Fitting a helical minibinder to a metallo-beta-lactamase domain protein

A surface that mixes aromatic rings, prolines, histidines and acidic side chains poses a problem of balance. A binder has to cover the nonpolar parts while compensating the polar groups that it deprives of water, often within a single turn of helix. The site considered here was such a surface, formed by loops and helical segments of a metallo-beta-lactamase domain-containing protein from unclassified Chloroflexota.

The target sequence was: MHLADVTYPDGHPLAGEDGPVLGFAIRHPDGVVLVDTGVGEGNAWIDEHYRPRRRDVREALRASGLAPESVATIVNTHLHFDHCGQNRAFAGVPIVVQRAERELARREGQPFVEWLEFPGARYELVEGDREVAPGVSVLATPGHTAGHQSVVVRTDDGLVLIVGQAAQDARAFATGEADESVKRLRALEAERIHFSHDRAVLRRRAPVARA

The starting binder, 94 residues long, was: SLYPIKNLKKFLYINEKELFSFAERESKGFSEENRKEFLRIVREELKKKVDKIISELEESGKKRYSPQAFDSLVQILAFVVFKPLRKFRKKERQ

All structures and binding effects described here were predicted by computation, and none was measured in an experiment. The binder faced the target mainly with its first and third helices. Each candidate was made from, and compared with, the parent sequence, meaning the best design up to that point.

Candidate 1 combined F22L, F79L, F82A and R86H, and predicted affinity fell sharply. In the parent, binder Phe22 and Phe82 both lay against target Trp45, binder Phe79 covered the target loop from Glu108 to Pro111, and binder Arg86 formed a salt bridge with target Glu114. The candidate could not be placed reliably on the target, so its contacts were unknown. The loss of so much aromatic surface was a plausible cause, but no single substitution could be blamed.

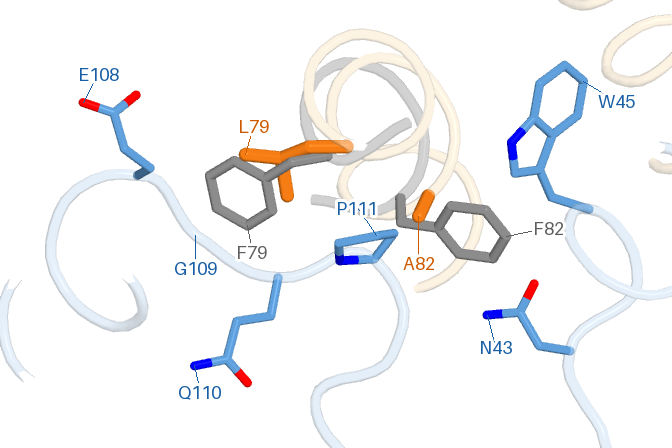
F79L and F82A are shown near target Trp45 and Glu108 to Pro111, with old side chains in gray, new ones in orange and target residues in blue. Each close-up shows one of several predicted models, with close polar atoms joined by dashes; the text counts only contacts that most of the models share.

Candidate 2 carried F11Y in the first helix and scored below the parent. Binder Phe11 had rested on target Pro9, Gly11 and His12, whereas the tyrosine met Gly11, His12 and Pro13. Elsewhere, binder Gln68 exchanged its hydrogen bonds to target Gln165 and Gln168 for one to His144. The added hydroxyl may have shifted how the binder sat on this loop.

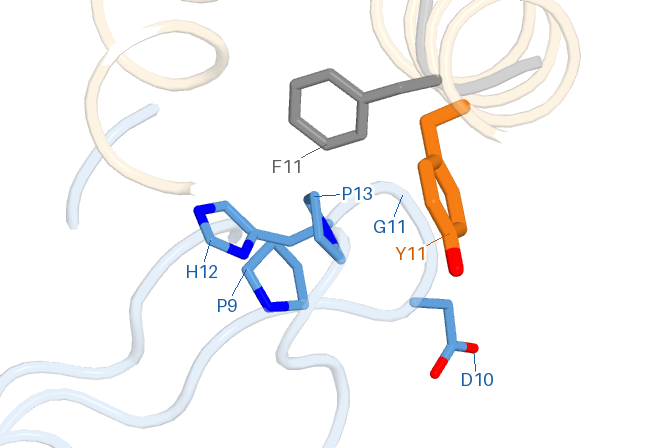
F11Y is shown beside the target loop from Pro9 to Pro13.

Candidate 3 joined F11Y to F22Y and E26D, and was predicted to impair binding severely. Binder Tyr11 again lacked the contact with target Pro9. Binder Tyr22 kept target Trp45 but lost Ala44, and the shorter acid at position 26 gave up a marginal contact with that same alanine. The larger penalty suggested that F22Y, E26D or both added to the cost of F11Y.

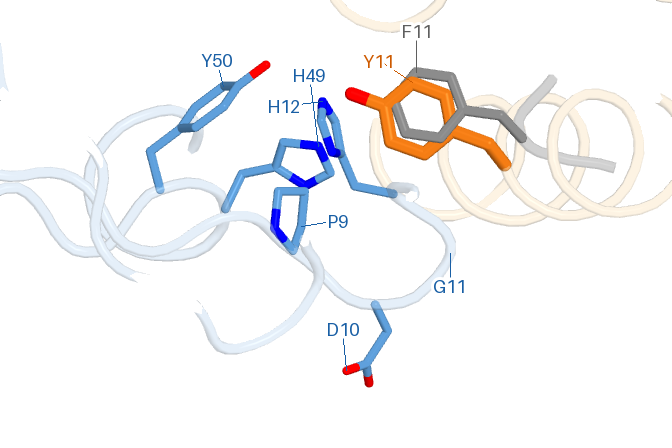
F11Y is shown with target Pro9 to His12, His49 and Tyr50.

Candidate 4 introduced Y3K, F11V, F22H and F70Y, and scored far below the parent. Binder Lys3 lost the tyrosine's contact with target Pro13, and the small Val11 reached only target Gly11. Binder His22 stayed against target Ala44 and Trp45, while binder Tyr70 spread further along the target loop and hydrogen-bonded to His49. Those gains apparently could not offset the loss of nonpolar surface at the other positions.

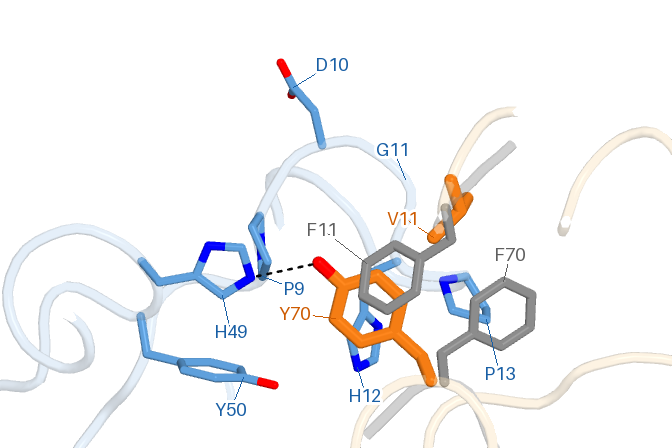
F70Y and F11V are shown with target Pro9 to Pro13, His49 and Tyr50.

Candidate 5 reversed a charge in the first helix with E18K, and predicted affinity was essentially unchanged. Binder Glu18 had sat close to the like charge of target Asp10, and the lysine formed a salt bridge there while still touching target Trp45. Ion pairs open to water often yield little net energy, which may explain the result. The starting design remained the parent.

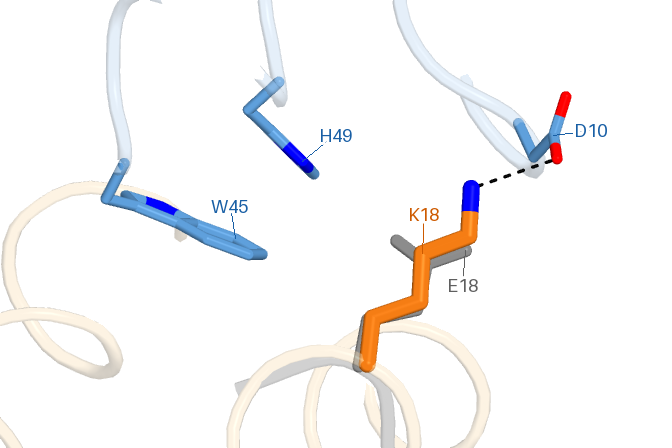
E18K is shown with target Asp10, Trp45 and His49.

Candidate 6 combined K10R, F70Y, S72N and F79G, and was predicted to stabilize the complex. In the third helix, Ser72 had only grazed target His80, whereas the longer asparagine lay against it and made a hydrogen bond. Binder Tyr70 kept the contacts with target His12 and Pro13, and position 10 still had no lasting partner. Binder Gly79 surrendered most of the phenylalanine's contact with the target loop around Gln110, so that ring was dispensable in this setting. The new hydrogen bond was a possible source of the gain, although it was not isolated. All four substitutions passed into the parent sequence.

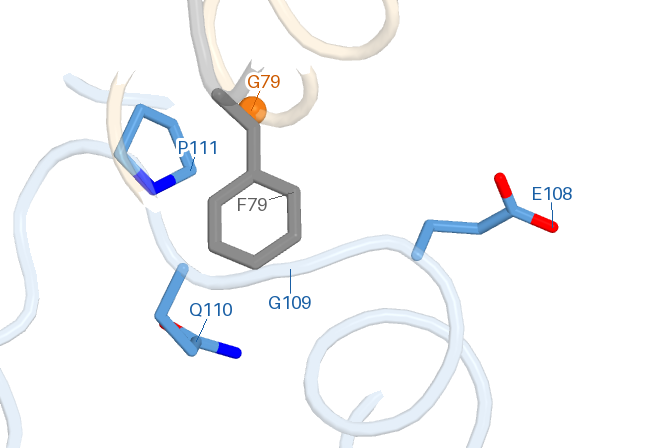
F79G is shown beside target Glu108, Gly109, Gln110 and Pro111.

Candidate 7, with F22L, E26Q and F82L, was predicted to destabilize the complex greatly. No dependable bound arrangement emerged. As in candidate 1, both binder phenylalanines that touched target Trp45 had been replaced, which suggested that leucine, although hydrophobic, could not stand in for a broad, flat ring at one or both positions.

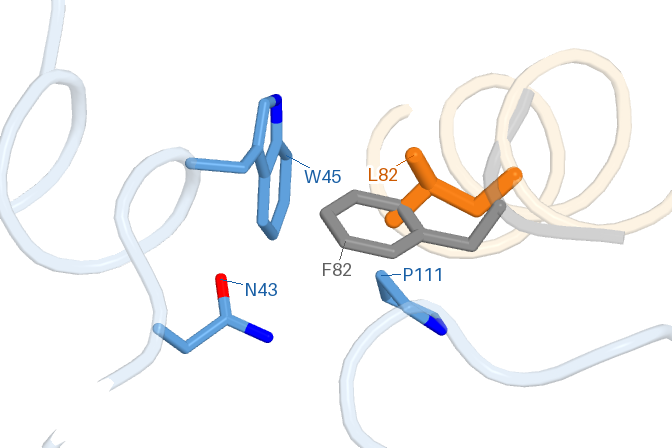
F82L is shown with target Asn43, Trp45 and Pro111.

Candidate 8 placed P67L in the third helix and scored level with the parent. The proline had touched target Pro13, and the leucine also reached His12, Leu14 and Gln168. Among other shifts, binder Gln68 lost its hydrogen bond to the backbone of target Gln168. The wider contact brought no net benefit, and the proline stayed.

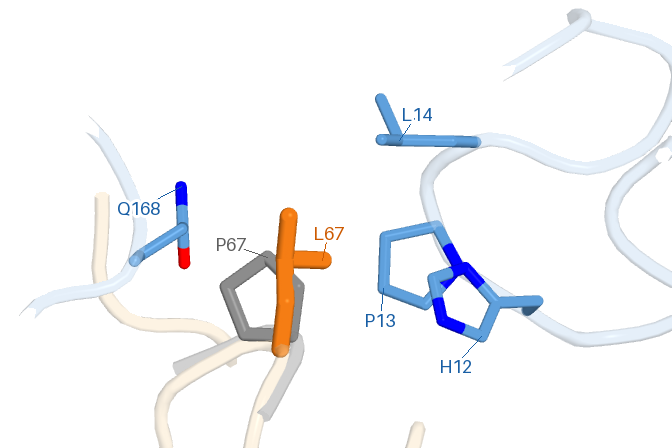
P67L is shown with target His12, Pro13, Leu14 and Gln168.

Candidate 9 carried R10L, R25M, N72H and F82A, and predicted affinity fell steeply. Binder Leu10 remained clear of the target, and His72 preserved the hydrogen bond to target His80. Binder Met25, however, could not keep the salt bridge to target Glu48, and binder Ala82 no longer reached target Asn43 or Trp45. These losses were the likeliest causes, though their shares could not be separated.

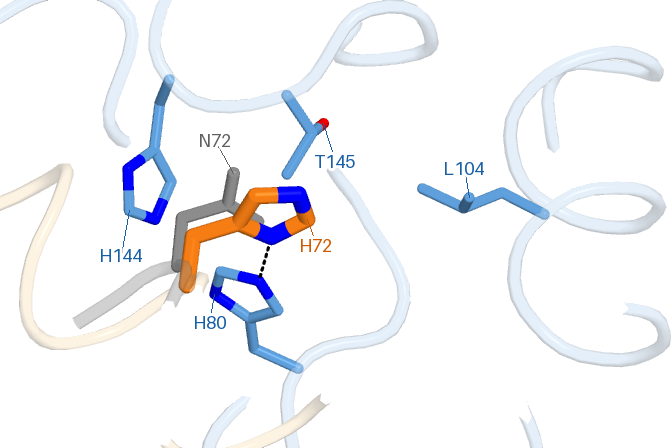
N72H is shown with target His80, Leu104, His144 and Thr145.

Candidate 10 made the single substitution Q75L, and predicted affinity rose. From the third helix, the glutamine had hydrogen-bonded to the target backbone at Leu79 and Phe81 and touched His80 and Phe112. The leucine instead settled among the rings of target Trp45, His80 and Phe81. A buried amide must repay the cost of leaving water, so a nonpolar side chain probably suited these aromatic surroundings better, even without the hydrogen bonds. Leu75 was carried forward.

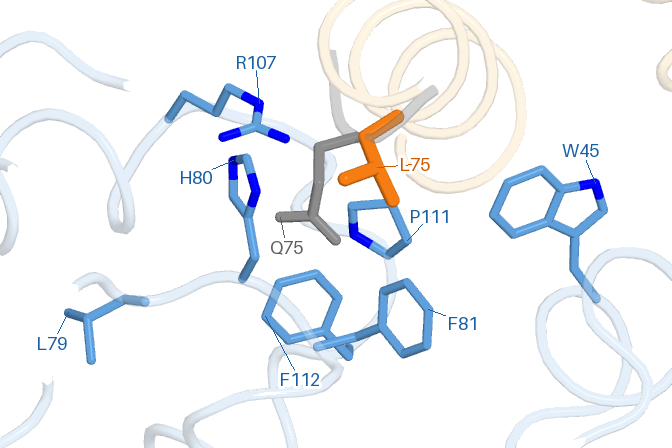
Q75L is shown among target residues including Trp45, Leu79, His80, Phe81 and Phe112.

Candidate 11 applied P67L to the new parent and left predicted binding about the same. The leucine again added contacts with target His12 and Gln168, but binder Asp71 lost its hydrogen bond to target Tyr50, as did binder Gln68 to target Gln165. Gains and losses seemed to cancel, and the substitution was not kept.

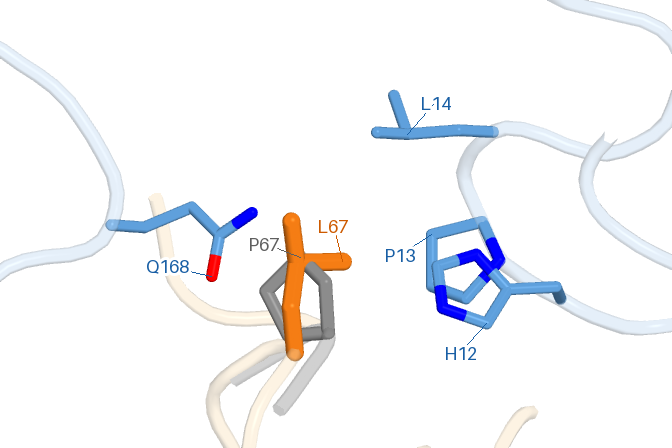
P67L is shown beside target His12 to Leu14 and Gln168.

Candidate 12 carried F22H alone and was predicted to impair binding. Like the phenylalanine, the histidine lay against target Ala44 and Trp45, and it turned a simple contact with Glu48 into a hydrogen bond. Its smaller, more polar ring was presumably a poorer cover for the tryptophan. This agreed with the earlier candidates altered at position 22, and here the effect could be assigned to one substitution.

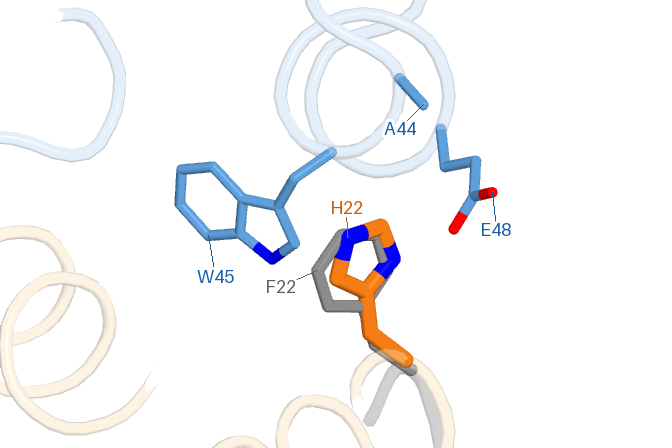
F22H is shown with target Ala44, Trp45 and Glu48.

Candidate 13, with R25K in the first helix, scored on a par with the parent. Lysine maintained the salt bridge to target Glu48, suggesting that either positive side chain could serve. The parent kept its arginine.

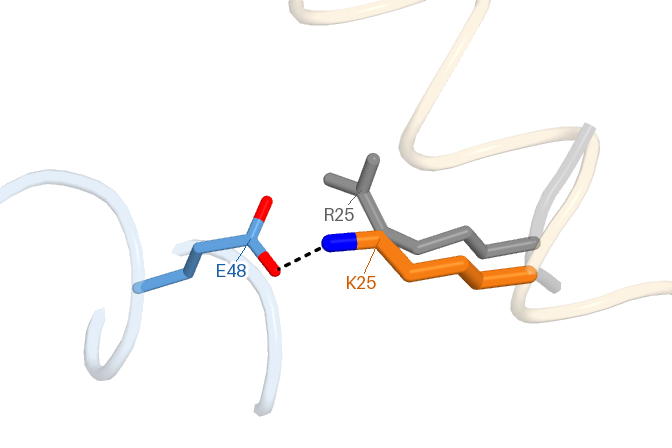
R25K is shown with target Glu48.

Candidate 14 combined N7R, N15Q, P67V and G79F, and predicted affinity fell. Each new side chain made contact: Arg7 with target Pro13, Gln15 with the backbone of target Asp10, Val67 with target His12 to Leu14 and Gln168, and Phe79 with target Arg107 and Gln110. Hydrogen bonds to target Tyr50 and Gln165 disappeared, but that had also happened without penalty in candidate 11. The contacts therefore did not explain the decline.

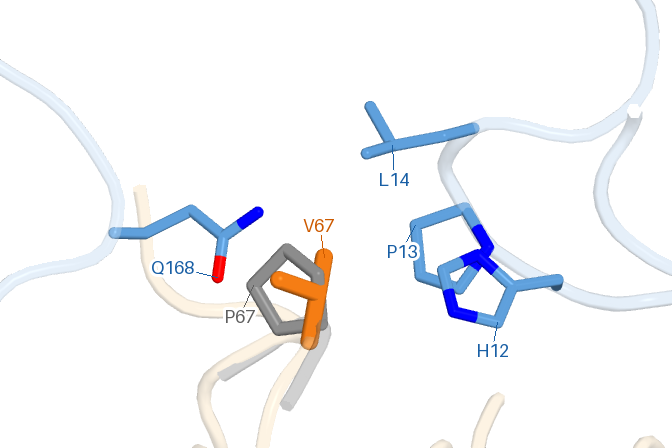
P67V is shown with target His12, Pro13, Leu14 and Gln168.

Candidate 15 brought together N15Q, E26Q and Q68S, and scored above the parent. Binder Asn15 had scarcely reached target His49, whereas the longer glutamine hydrogen-bonded both to it and to the backbone of target Asp10. Binder Gln26 removed a negative charge from beside target Glu48. Binder Ser68 gave up contacts with target Gln165 and Gln168 but hydrogen-bonded to His144. Any of these changes could have contributed, and all three entered the parent sequence.

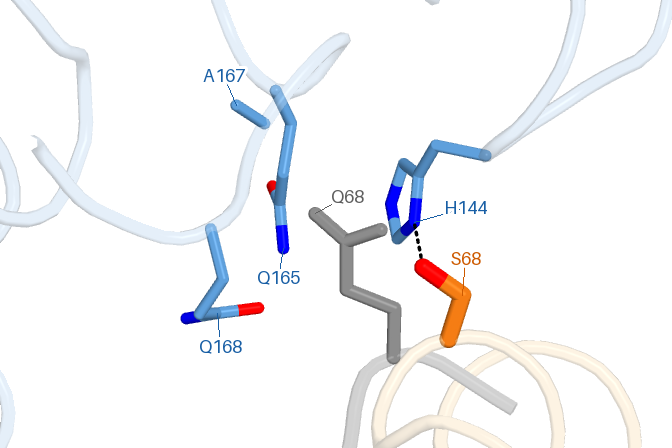
Q68S is shown with target His144, Gln165, Ala167 and Gln168.

Candidate 16 introduced Q26W and was predicted to destabilize the complex. The glutamine had only brushed target Ala44 and Glu48, while the tryptophan leaned on the first and hydrogen-bonded to the second. Across the interface, however, binder Phe82 and Lys83 lost close contact with target Gly109 and Glu108, respectively. The bulky ring may have eased the third helix away from that loop.

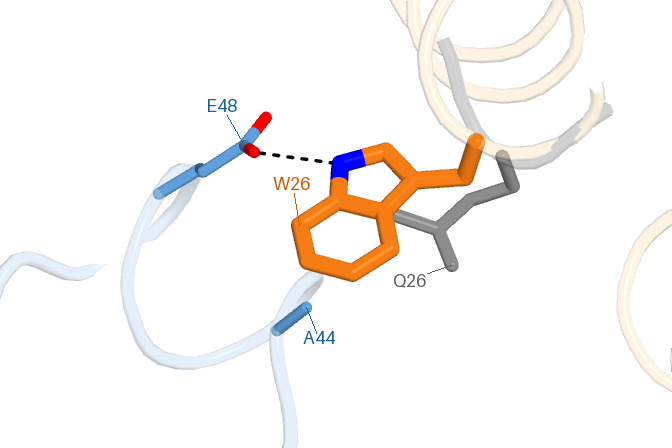
Q26W is shown with target Ala44 and Glu48.

Candidate 17 carried F11H, F22I, Y70L and K83N, and scored far below the parent. The substitutions replaced the rings that covered the target loop from Pro9 to Pro13, removed a phenylalanine from target Trp45, and took away the charge that paired with target Glu108. The modelled complex was too uncertain to show which loss mattered most.

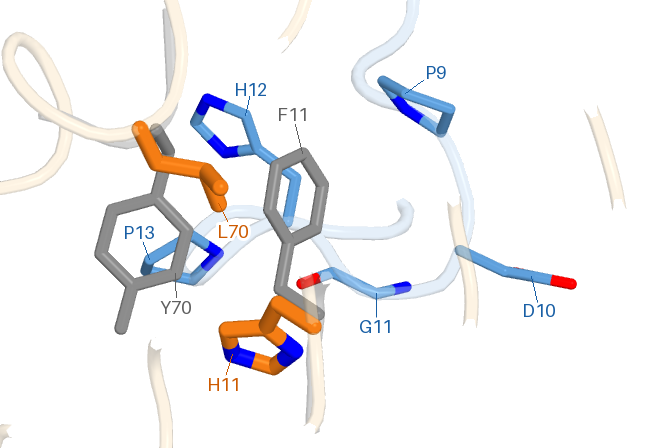
F11H and Y70L are shown beside target Pro9 to Pro13.

The best design was candidate 15, whose predicted binding was far better than that of the starting sequence. It had accumulated K10R, N15Q, E26Q, Q68S, F70Y, S72N, Q75L and F79G.

Its sequence was: SLYPIKNLKRFLYIQEKELFSFAERQSKGFSEENRKEFLRIVREELKKKVDKIISELEESGKKRYSPSAYDNLVLILAGVVFKPLRKFRKKERQ

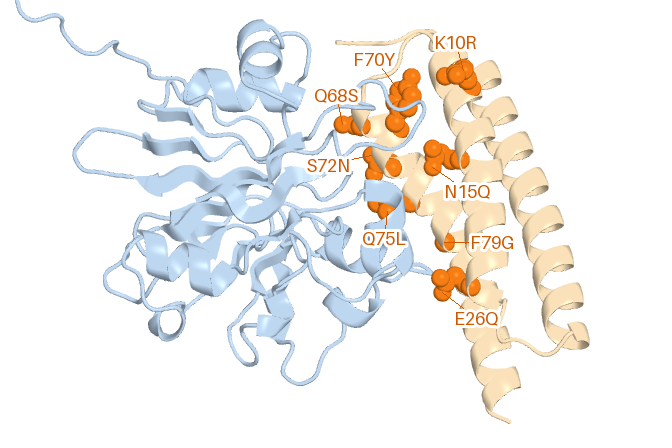
The whole final complex is shown with the target in pale blue, the binder in pale orange and the side chains that differ from the start as orange spheres.

The predictions favored a binder that surrounded target Trp45 with nonpolar side chains, supplied here by Leu19, Phe22, Val74, Leu75, Ala78 and Phe82. Single substitutions supported leucine over glutamine at position 75 and phenylalanine over histidine at 22, while the case for Phe82 rested on combined changes. The target loop from Pro9 to Pro13 was best covered by aromatic rings, with phenylalanine preferred to tyrosine at binder position 11 and tyrosines present at 3 and 70.

Around these patches, the favored design offered neutral hydrogen-bonding groups to the target's histidines: binder Gln15 to His49, Ser68 to His144 and Asn72 to His80, each acquired alongside other substitutions. It also met target Glu48 with a positive charge at position 25 and a neutral amide at 26, and target Glu108 with Lys83. The predictions argued against shrinking the rings at positions 11, 22 and 82, making those at 11 and 22 more polar, or placing tryptophan at 26. They gave no reward for a larger side chain at 67 or a new salt bridge at 18, so an added contact was not in itself a reason to expect tighter binding.